# Designing a minibinder against a bacterial NIPSNAP family protein

Target sequence: MFTCVITYEVAPGKTEAFRDYARAWITLVEKYGGTHHGYFSPPLDHETALLPEAAFSFQGLGHPAPPNRGYALFSFPNRKAYETYRTKVGEDALCQQTTARFEEDPCFLRYDRSFSIPISCA

Starting binder: QFFFYYDNRGGNDVDMLRFVERLALFLADKYEASELLEFAEEVREVADSGDEEKQRGGFLYFIQLKKFAKKVLKEKGINISNNEWYKLQKEAAQ

Co-folded model of the target and the binder:
Amino acid sequence: MFTCVITYEVAPGKTEAFRDYARAWITLVEKYGGTHHGYFSPPLDHETALLPEAAFSFQGLGHPAPPNRGYALFSFPNRKAYETYRTKVGEDALCQQTTARFEEDPCFLRYDRSFSIPISCA
Amino acid sequence: QFFFYYDNRGGNDVDMLRFVERLALFLADKYEASELLEFAEEVREVADSGDEEKQRGGFLYFIQLKKFAKKVLKEKGINISNNEWYKLQKEAAQ
């Protein structure tokens, strides 16, 4: 089992579009054999008051998160399952529609994708 | 996210631009699509510029290449699916 970890730089003013993109990909990942652990978006302007302030022990310790950061985490049981997902999802109408919308109006400017081993509880 | 063979490993904007250039040249040769040579040259100039602000747009050049290549190839009667687009990226990367 492994977990795909993606960080995004969400385009300015595109947070709602990013959330639509994310909802589609939660559905697609789970439909084709993955376990989605969540998407996390930057706040909309009216949501910023819901977030706690970071606590720091010293002046200058810690760094603010980059603005417009998004995250996604999902897992697959093995490489074969992941490669099957990548092939089969390409035939899915929701995937094709979501991809076409993204290409017409990209909701993120950059991303990083990495694979990690999940830690289970004892 | 699925149809991006190049996934910005290491986060280097210039590496993304070099891949976009390579893919454009590959497609130009494979489909005899000289319009893509001009696109590759533009991307190469950005990659060679040393201008980090211009280079941060590498992922958007990748998206533009897909849109432009599909348009050019459609005028030649060639349609590429998202799965074929992924395979072409793998072929271009060798």

All structures and outcomes here are computational predictions about the binding interface, not measurements.

## Step 1

Q: Is the predicted effect of F4D+N8H on affinity enhancing, neutral or detrimental relative to the parent (the best design so far)?

A: Detrimental, so the parent stays. The binder's loop residue Phe4 packs against the target's Phe102 and Tyr111, whereas Asp4 only hydrogen-bonds to Tyr111. His8 loses even the faint contacts of Asn8. Placing a charge against an aromatic patch is the likely cost.

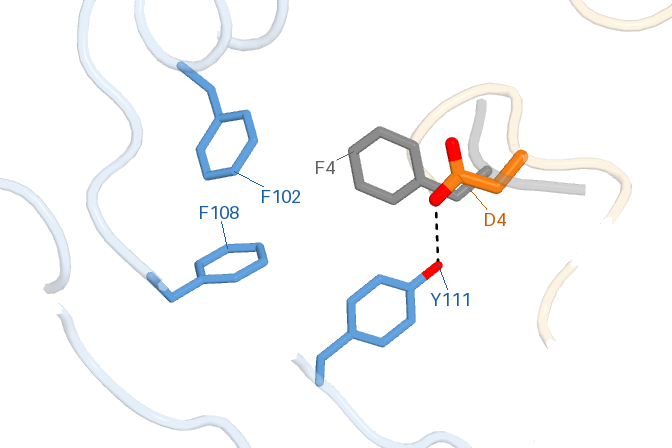
F4D beside target Phe102, Phe108 and Tyr111, with the old side chain gray, the new one orange and target residues blue. These views use one predicted model apiece and draw its polar contacts as dashes; the text counts only contacts that most of the models share.

## Step 2

Q: Does I63L+N83L gain or lose predicted affinity?

A: It loses affinity and is dropped. In the parent, Ile63 in helix 4 rests on the target's Phe102 and Glu103, while Asn83 in helix 5 only grazes the target. The variant cannot be placed reliably, so contacts cannot explain the loss.

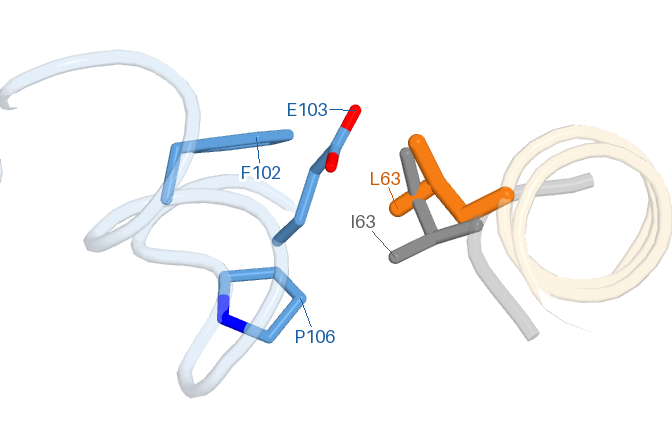
I63L with target Phe102, Glu103 and Pro106.

## Step 3

Q: Is F2P+K67E predicted to bind worse than the parent?

A: Yes, far worse, and it is discarded. The parent's loop residue Phe2 lies against the target's Trp25, Arg86, Val89 and Gly90, and Lys67 in helix 4 brushes target Glu103 and Glu104. Glu67 might repel those acids, but the variant's position is too uncertain to blame either change.

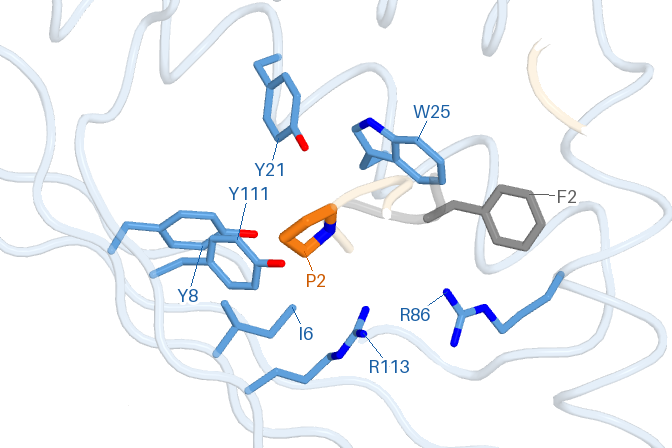
F2P, overlaid on the parent's pose, near target Tyr21, Trp25 and Arg86.

## Step 4

Q: How would you classify the computed effect of D7E+N82H on affinity?

A: Detrimental; neither change is kept. Like Asp7, the loop's Glu7 forms a salt bridge with the target's Arg113, and His82 in helix 5 adds packing on target Gln96 and Thr99. However, binder residues 4 and 6 lose backbone hydrogen bonds to target Arg113 and Tyr111. The longer acid may displace the loop.

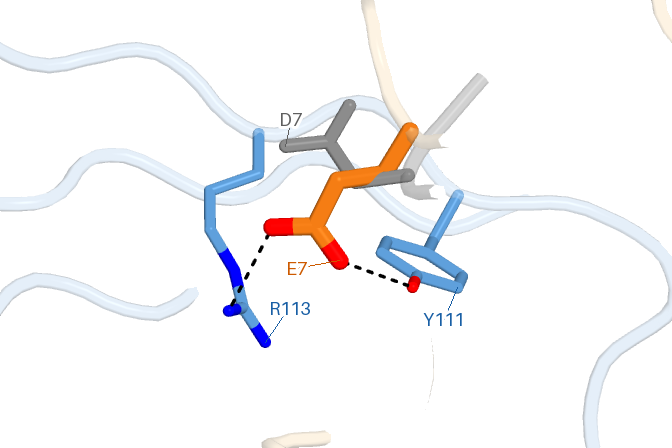
D7E beside target Tyr111 and Arg113.

## Step 5

Q: Does predicted affinity rise or fall with F39L+G57Y?

A: It rises, and this variant becomes the parent. Gly57, in a loop, has no side chain to offer, but Tyr57 packs on the target's Leu109. Neighboring Arg56 gains a backbone hydrogen bond to target Arg110, although binder residues 4 and 6 lose theirs. Position 39 in helix 2 makes no steady contact either way, so the new hydrophobic packing is the likelier source.

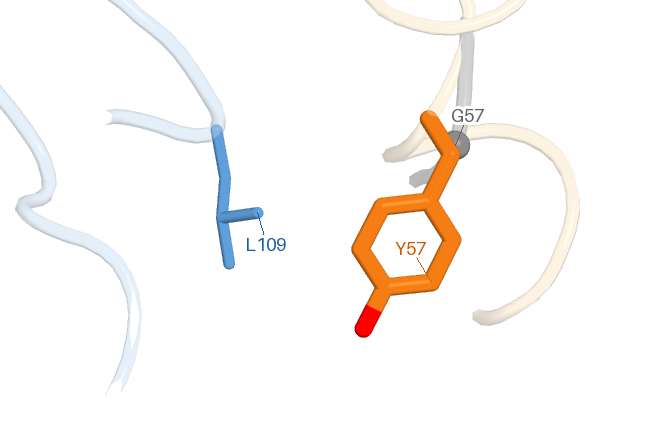
G57Y next to target Leu109.

## Step 6

Q: Is I63R+K67A a weaker binder than the parent in the model?

A: Yes, much weaker, so it is set aside. The changes remove Ile63, which packs on the target's Phe102 and Glu103, and Lys67, which now hydrogen-bonds to that glutamate's backbone. No dependable pose emerges. Arginine may suit the aromatic surface poorly, but the two effects cannot be separated.

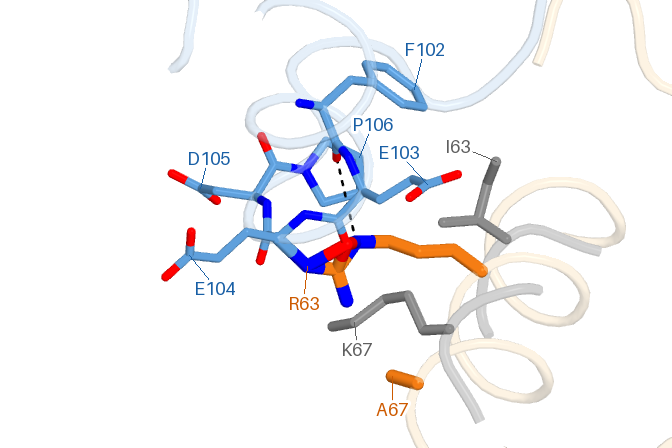
I63R+K67A near target Phe102, Glu103 and Glu104.

## Step 7

Q: Is D13L+Y86W expected to enhance affinity, leave it alone or reduce it?

A: It reduces affinity sharply and is dropped. Asp13 in helix 1 forms a salt bridge with the target's Arg110, which leucine cannot do. In helix 5, Trp86 still packs on the target's Arg86 but loses the hydrogen bond Tyr86 makes to it. Both polar losses may contribute.

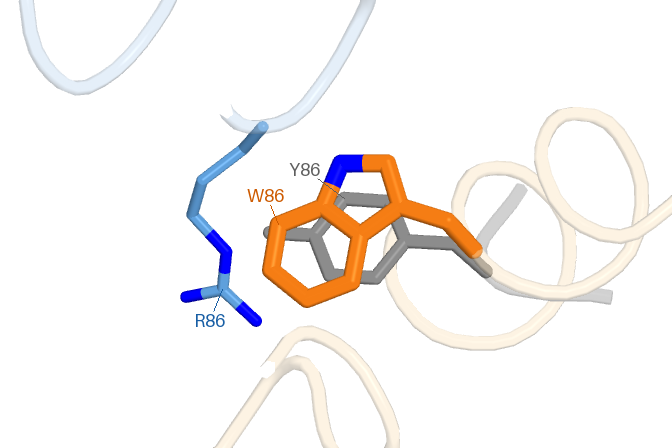
Y86W against the target's Arg86.

## Step 8

Q: Does F2L+F59L gain or lose modelled affinity?

A: It gains, and both changes carry forward. In this parent, Phe2 lies on the target's Phe108 and Tyr111; Leu2 keeps those contacts and reaches target Phe102. Leu59 in helix 4 covers the same patch but gives up Phe102, and binder Gln1 gains a backbone hydrogen bond to target Tyr21. Two leucines may share this space more comfortably than two rings.

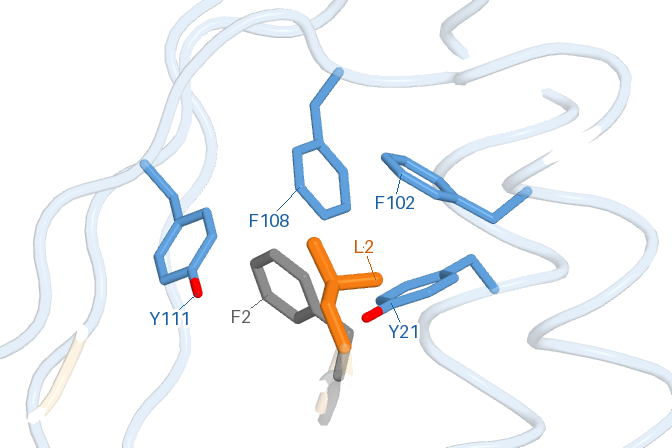
F2L among target Tyr21, Phe102, Phe108 and Tyr111.

## Step 9

Q: Is predicted binding worse with N79D+N82D?

A: Yes, and the parent stays. Loop position 79 has no steady contact before or after, and position 82 only skims the target, so contacts explain little. Added negative charge near the target's Glu103 may be unfavorable.

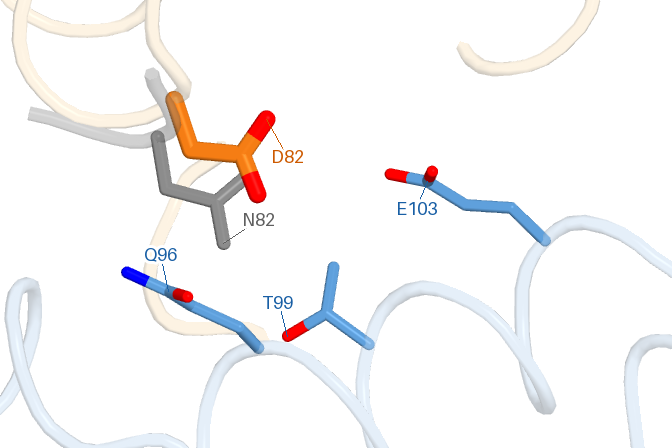
N82D near target Gln96, Thr99 and Glu103.

## Step 10

Q: Is Q1N+L60Y enhancing, neutral or detrimental for predicted affinity?

A: Strongly detrimental, so it is discarded. The shorter Asn1 stays on the target's Trp25 but loses Gln1's hydrogen bonds to target Tyr21 and Tyr85. Leu60 in helix 4 packs on target Pro106 and Leu109, whereas Tyr60 finds no stable contact. Binder Arg56 and Tyr57 also lose contacts, suggesting that the ring is too bulky here.

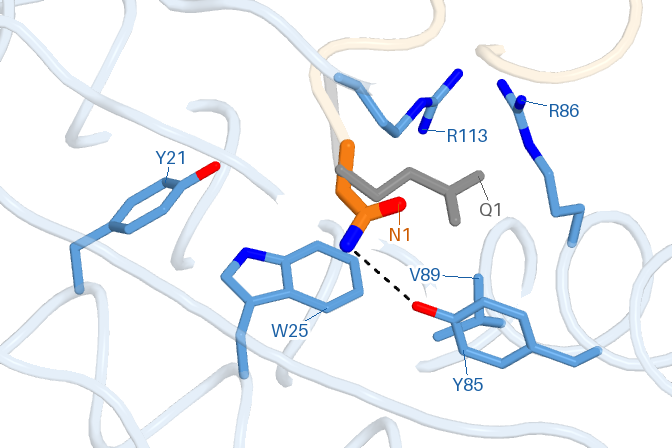
Q1N near target Tyr21, Trp25 and Tyr85.

## Step 11

Q: Does F3I+L59F gain or lose computed affinity?

A: Neither; it is about unchanged, and the parent stays. The loop's Phe3 covers the target's Val89, Gly90 and Cys95, while Ile3 shifts toward target Trp25 and Arg86. Phe59 trades target Phe108 and Tyr111 for Phe102. One set of hydrophobic contacts seems to substitute for another.

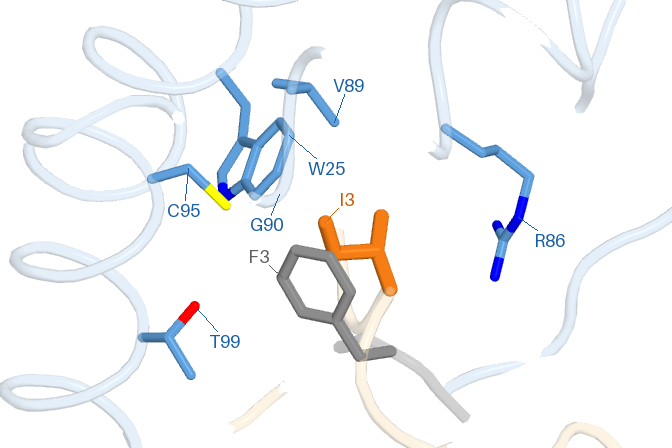
F3I with target Trp25, Arg86, Val89, Gly90 and Cys95.

## Step 12

Q: Is Q1L+R56Q predicted to bind worse than the parent?

A: No, they are comparable, and the parent is retained. Leu1 gives up Gln1's hydrogen bonds but packs on the target's Trp25 and Arg86. Gln56 in helix 3 loses the salt bridge to target Glu9, yet removes a positive charge beside target Arg110 and keeps the backbone hydrogen bond there. Gains and losses plausibly cancel.

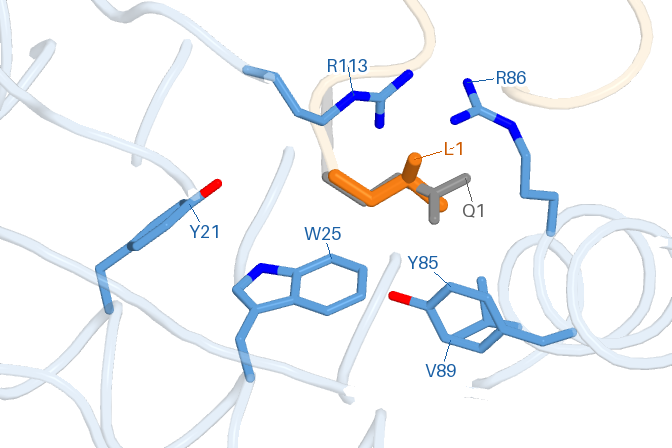
Q1L near target Tyr21, Trp25, Tyr85 and Arg86.

## Step 13

Q: How would you classify the predicted effect of N82K+N83Q on affinity?

A: Detrimental, so both are dropped. Asn83 in this parent hydrogen-bonds to the backbone of the target's Thr87, and the longer Gln83 does not. Lys82 only grazes target Gln96, and binder Lys67 slips off target Glu103. Asparagine's length may suit the Thr87 bond.

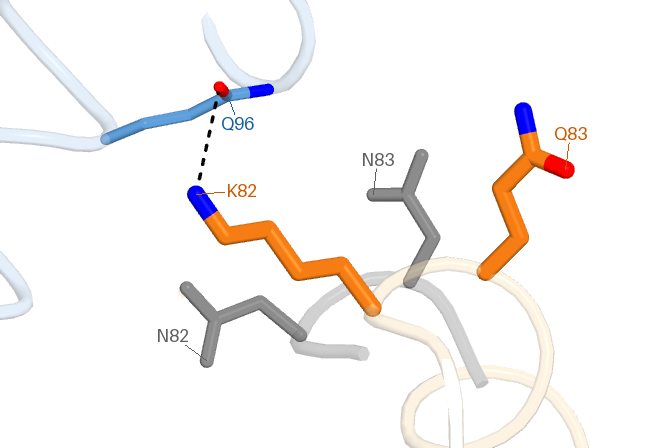
N82K+N83Q near target Gln96, with the parent overlaid on the new pose.

## Step 14

Q: Does modelled affinity go up or down with D7E+Y57G?

A: Far down, and the parent stays. Glu7 preserves Asp7's salt bridge to the target's Arg113. Gly57 gives up Tyr57's packing on target Leu109 and Arg110 and its hydrogen bond to target Glu9, and binder Arg56 loses its bonds to Glu9 and Arg110. With step 5, this suggests the tyrosine anchors the region, though D7E may share the blame.

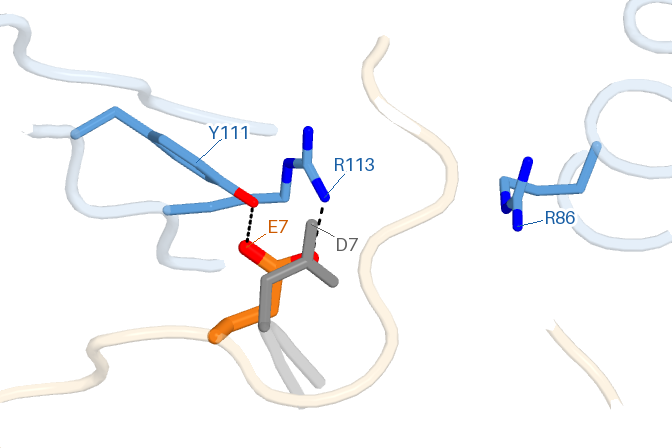
D7E with target Arg86, Tyr111 and Arg113.

## Step 15

Q: Is L2E+N83R expected to bind worse than the parent?

A: Yes, and it is set aside. Glu2 leaves Leu2's place on the target's Phe102, Phe108 and Tyr111 to hydrogen-bond with target Tyr8 and Tyr21, while binder Gln1 loses contacts. Arg83 exchanges the bond to target Thr87 for a salt bridge with Glu91. The new polar contacts apparently do not repay what is lost.

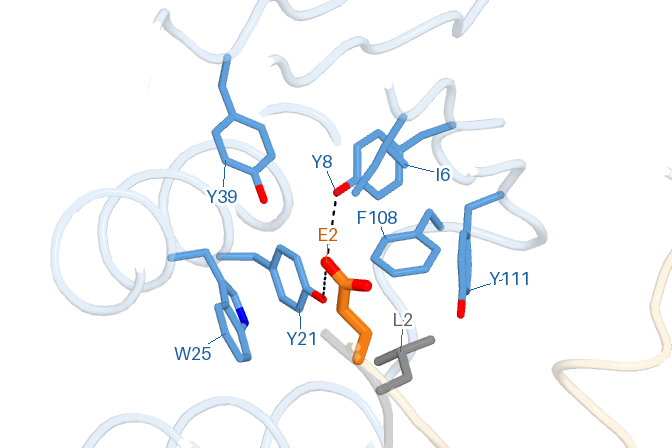
L2E among target Tyr8, Tyr21, Phe108 and Tyr111.

## Step 16

Q: Is L2P+M16F enhancing, neutral or detrimental for computed affinity?

A: Enhancing, making this the new parent. Pro2 moves off Leu2's aromatic patch onto the target's Trp25, Tyr85 and Arg86, and binder Phe4 takes over target Phe102, Phe108 and Tyr111. In helix 1, Phe16 reaches Tyr111, where Met16 has no steady contact. Fuller hydrophobic coverage probably helps, though neither change is isolated. Proline also appears in step 3, so that loss may reflect K67E or the different parent.

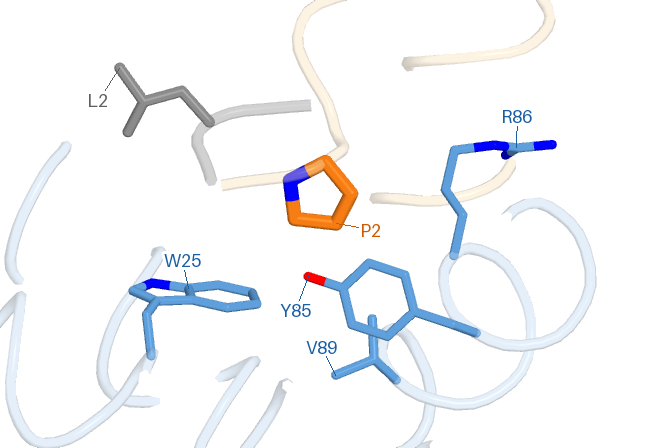
L2P near target Trp25, Tyr85 and Arg86, with the parent overlaid on the new pose.

## Step 17

Q: Does F3L+V43A gain or lose predicted affinity?

A: It loses, and the parent stays. Leu3 abandons Phe3's site on the target's Gly90 and Cys95 and takes Pro2's place on target Trp25, Tyr85 and Arg86. Position 43 in helix 2 has no steady contact either way. The shifted loop probably fits less well, although V43A could affect the fold.

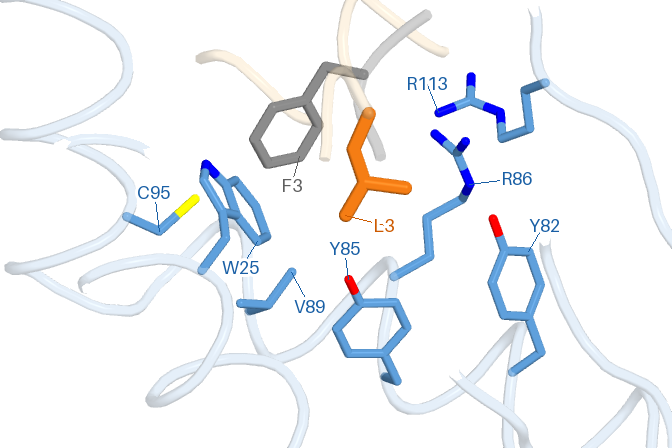
F3L near target Trp25, Tyr85, Arg86 and Cys95.

## Step 18

Q: Is F3L+N83L predicted to bind worse than the parent?

A: Yes, far worse, and it is dropped. Leu3 again displaces Pro2 from the target's Trp25 and Arg86, and Leu83 cannot make Asn83's side-chain hydrogen bond to target Thr87. The larger loss than in step 17 suggests that this bond matters.

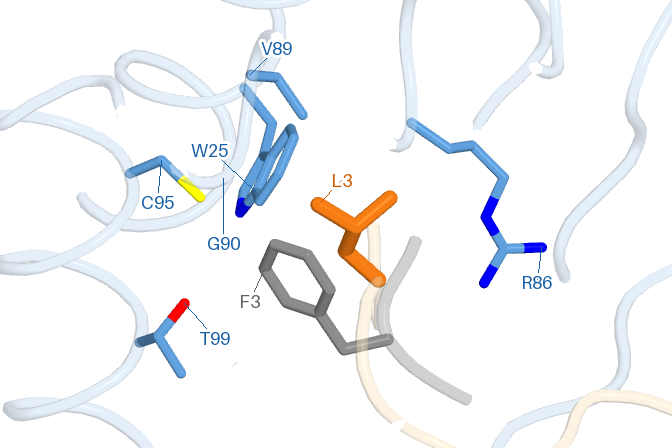
F3L with target Trp25, Arg86, Val89, Gly90 and Cys95.

## What the target wants

The best design comes from step 16 and differs from the start by F2P+M16F+F39L+G57Y+F59L. It is predicted to bind far better, with a confidently modelled interface.

Final binder: QPFFYYDNRGGNDVDFLRFVERLALFLADKYEASELLELAEEVREVADSGDEEKQRYGLLYFIQLKKFAKKVLKEKGINISNNEWYKLQKEAAQ

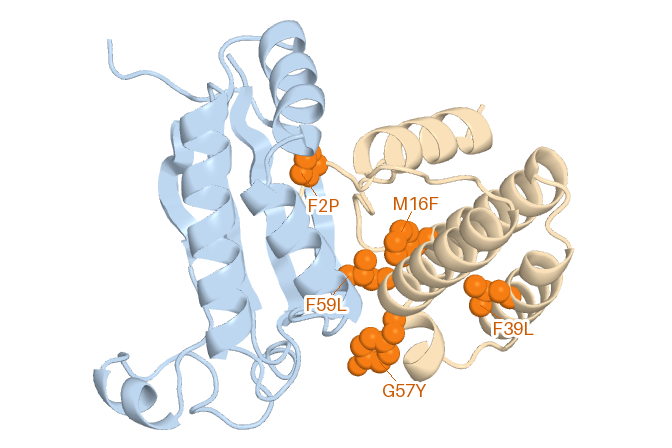
The final complex, with the target pale blue, the binder pale orange and side chains that differ from the start as orange spheres.

The predictions favor broad hydrophobic coverage. Binder Pro2 and Phe3 lie along the target's helices, from Trp25 and Tyr85 to Gly90 and Cys95. Binder Phe4, Phe16 and Leu59 share the aromatic patch of target Phe102, Phe108 and Tyr111, while Tyr57, Leu60 and Ile63 cover the adjoining surface around target Pro106 and Leu109.

Around this core, they favor keeping matched polar partners: binder Asp7 with target Arg113, Asp13 with Arg110, Asn83 with the Thr87 backbone, and Tyr86 against Arg86. Binder Lys66 pairs with target Glu103, though it is never varied. Positions 1 and 56 appear more tolerant.

They disfavor charges at binder positions 2, 4 and 63, added acids near target Glu103, glutamate at 7, leucine at 3, a bulky ring at 60, and replacing Tyr57, Lys67 or Asn83. Because every step pairs two changes, each single-position preference remains an inference.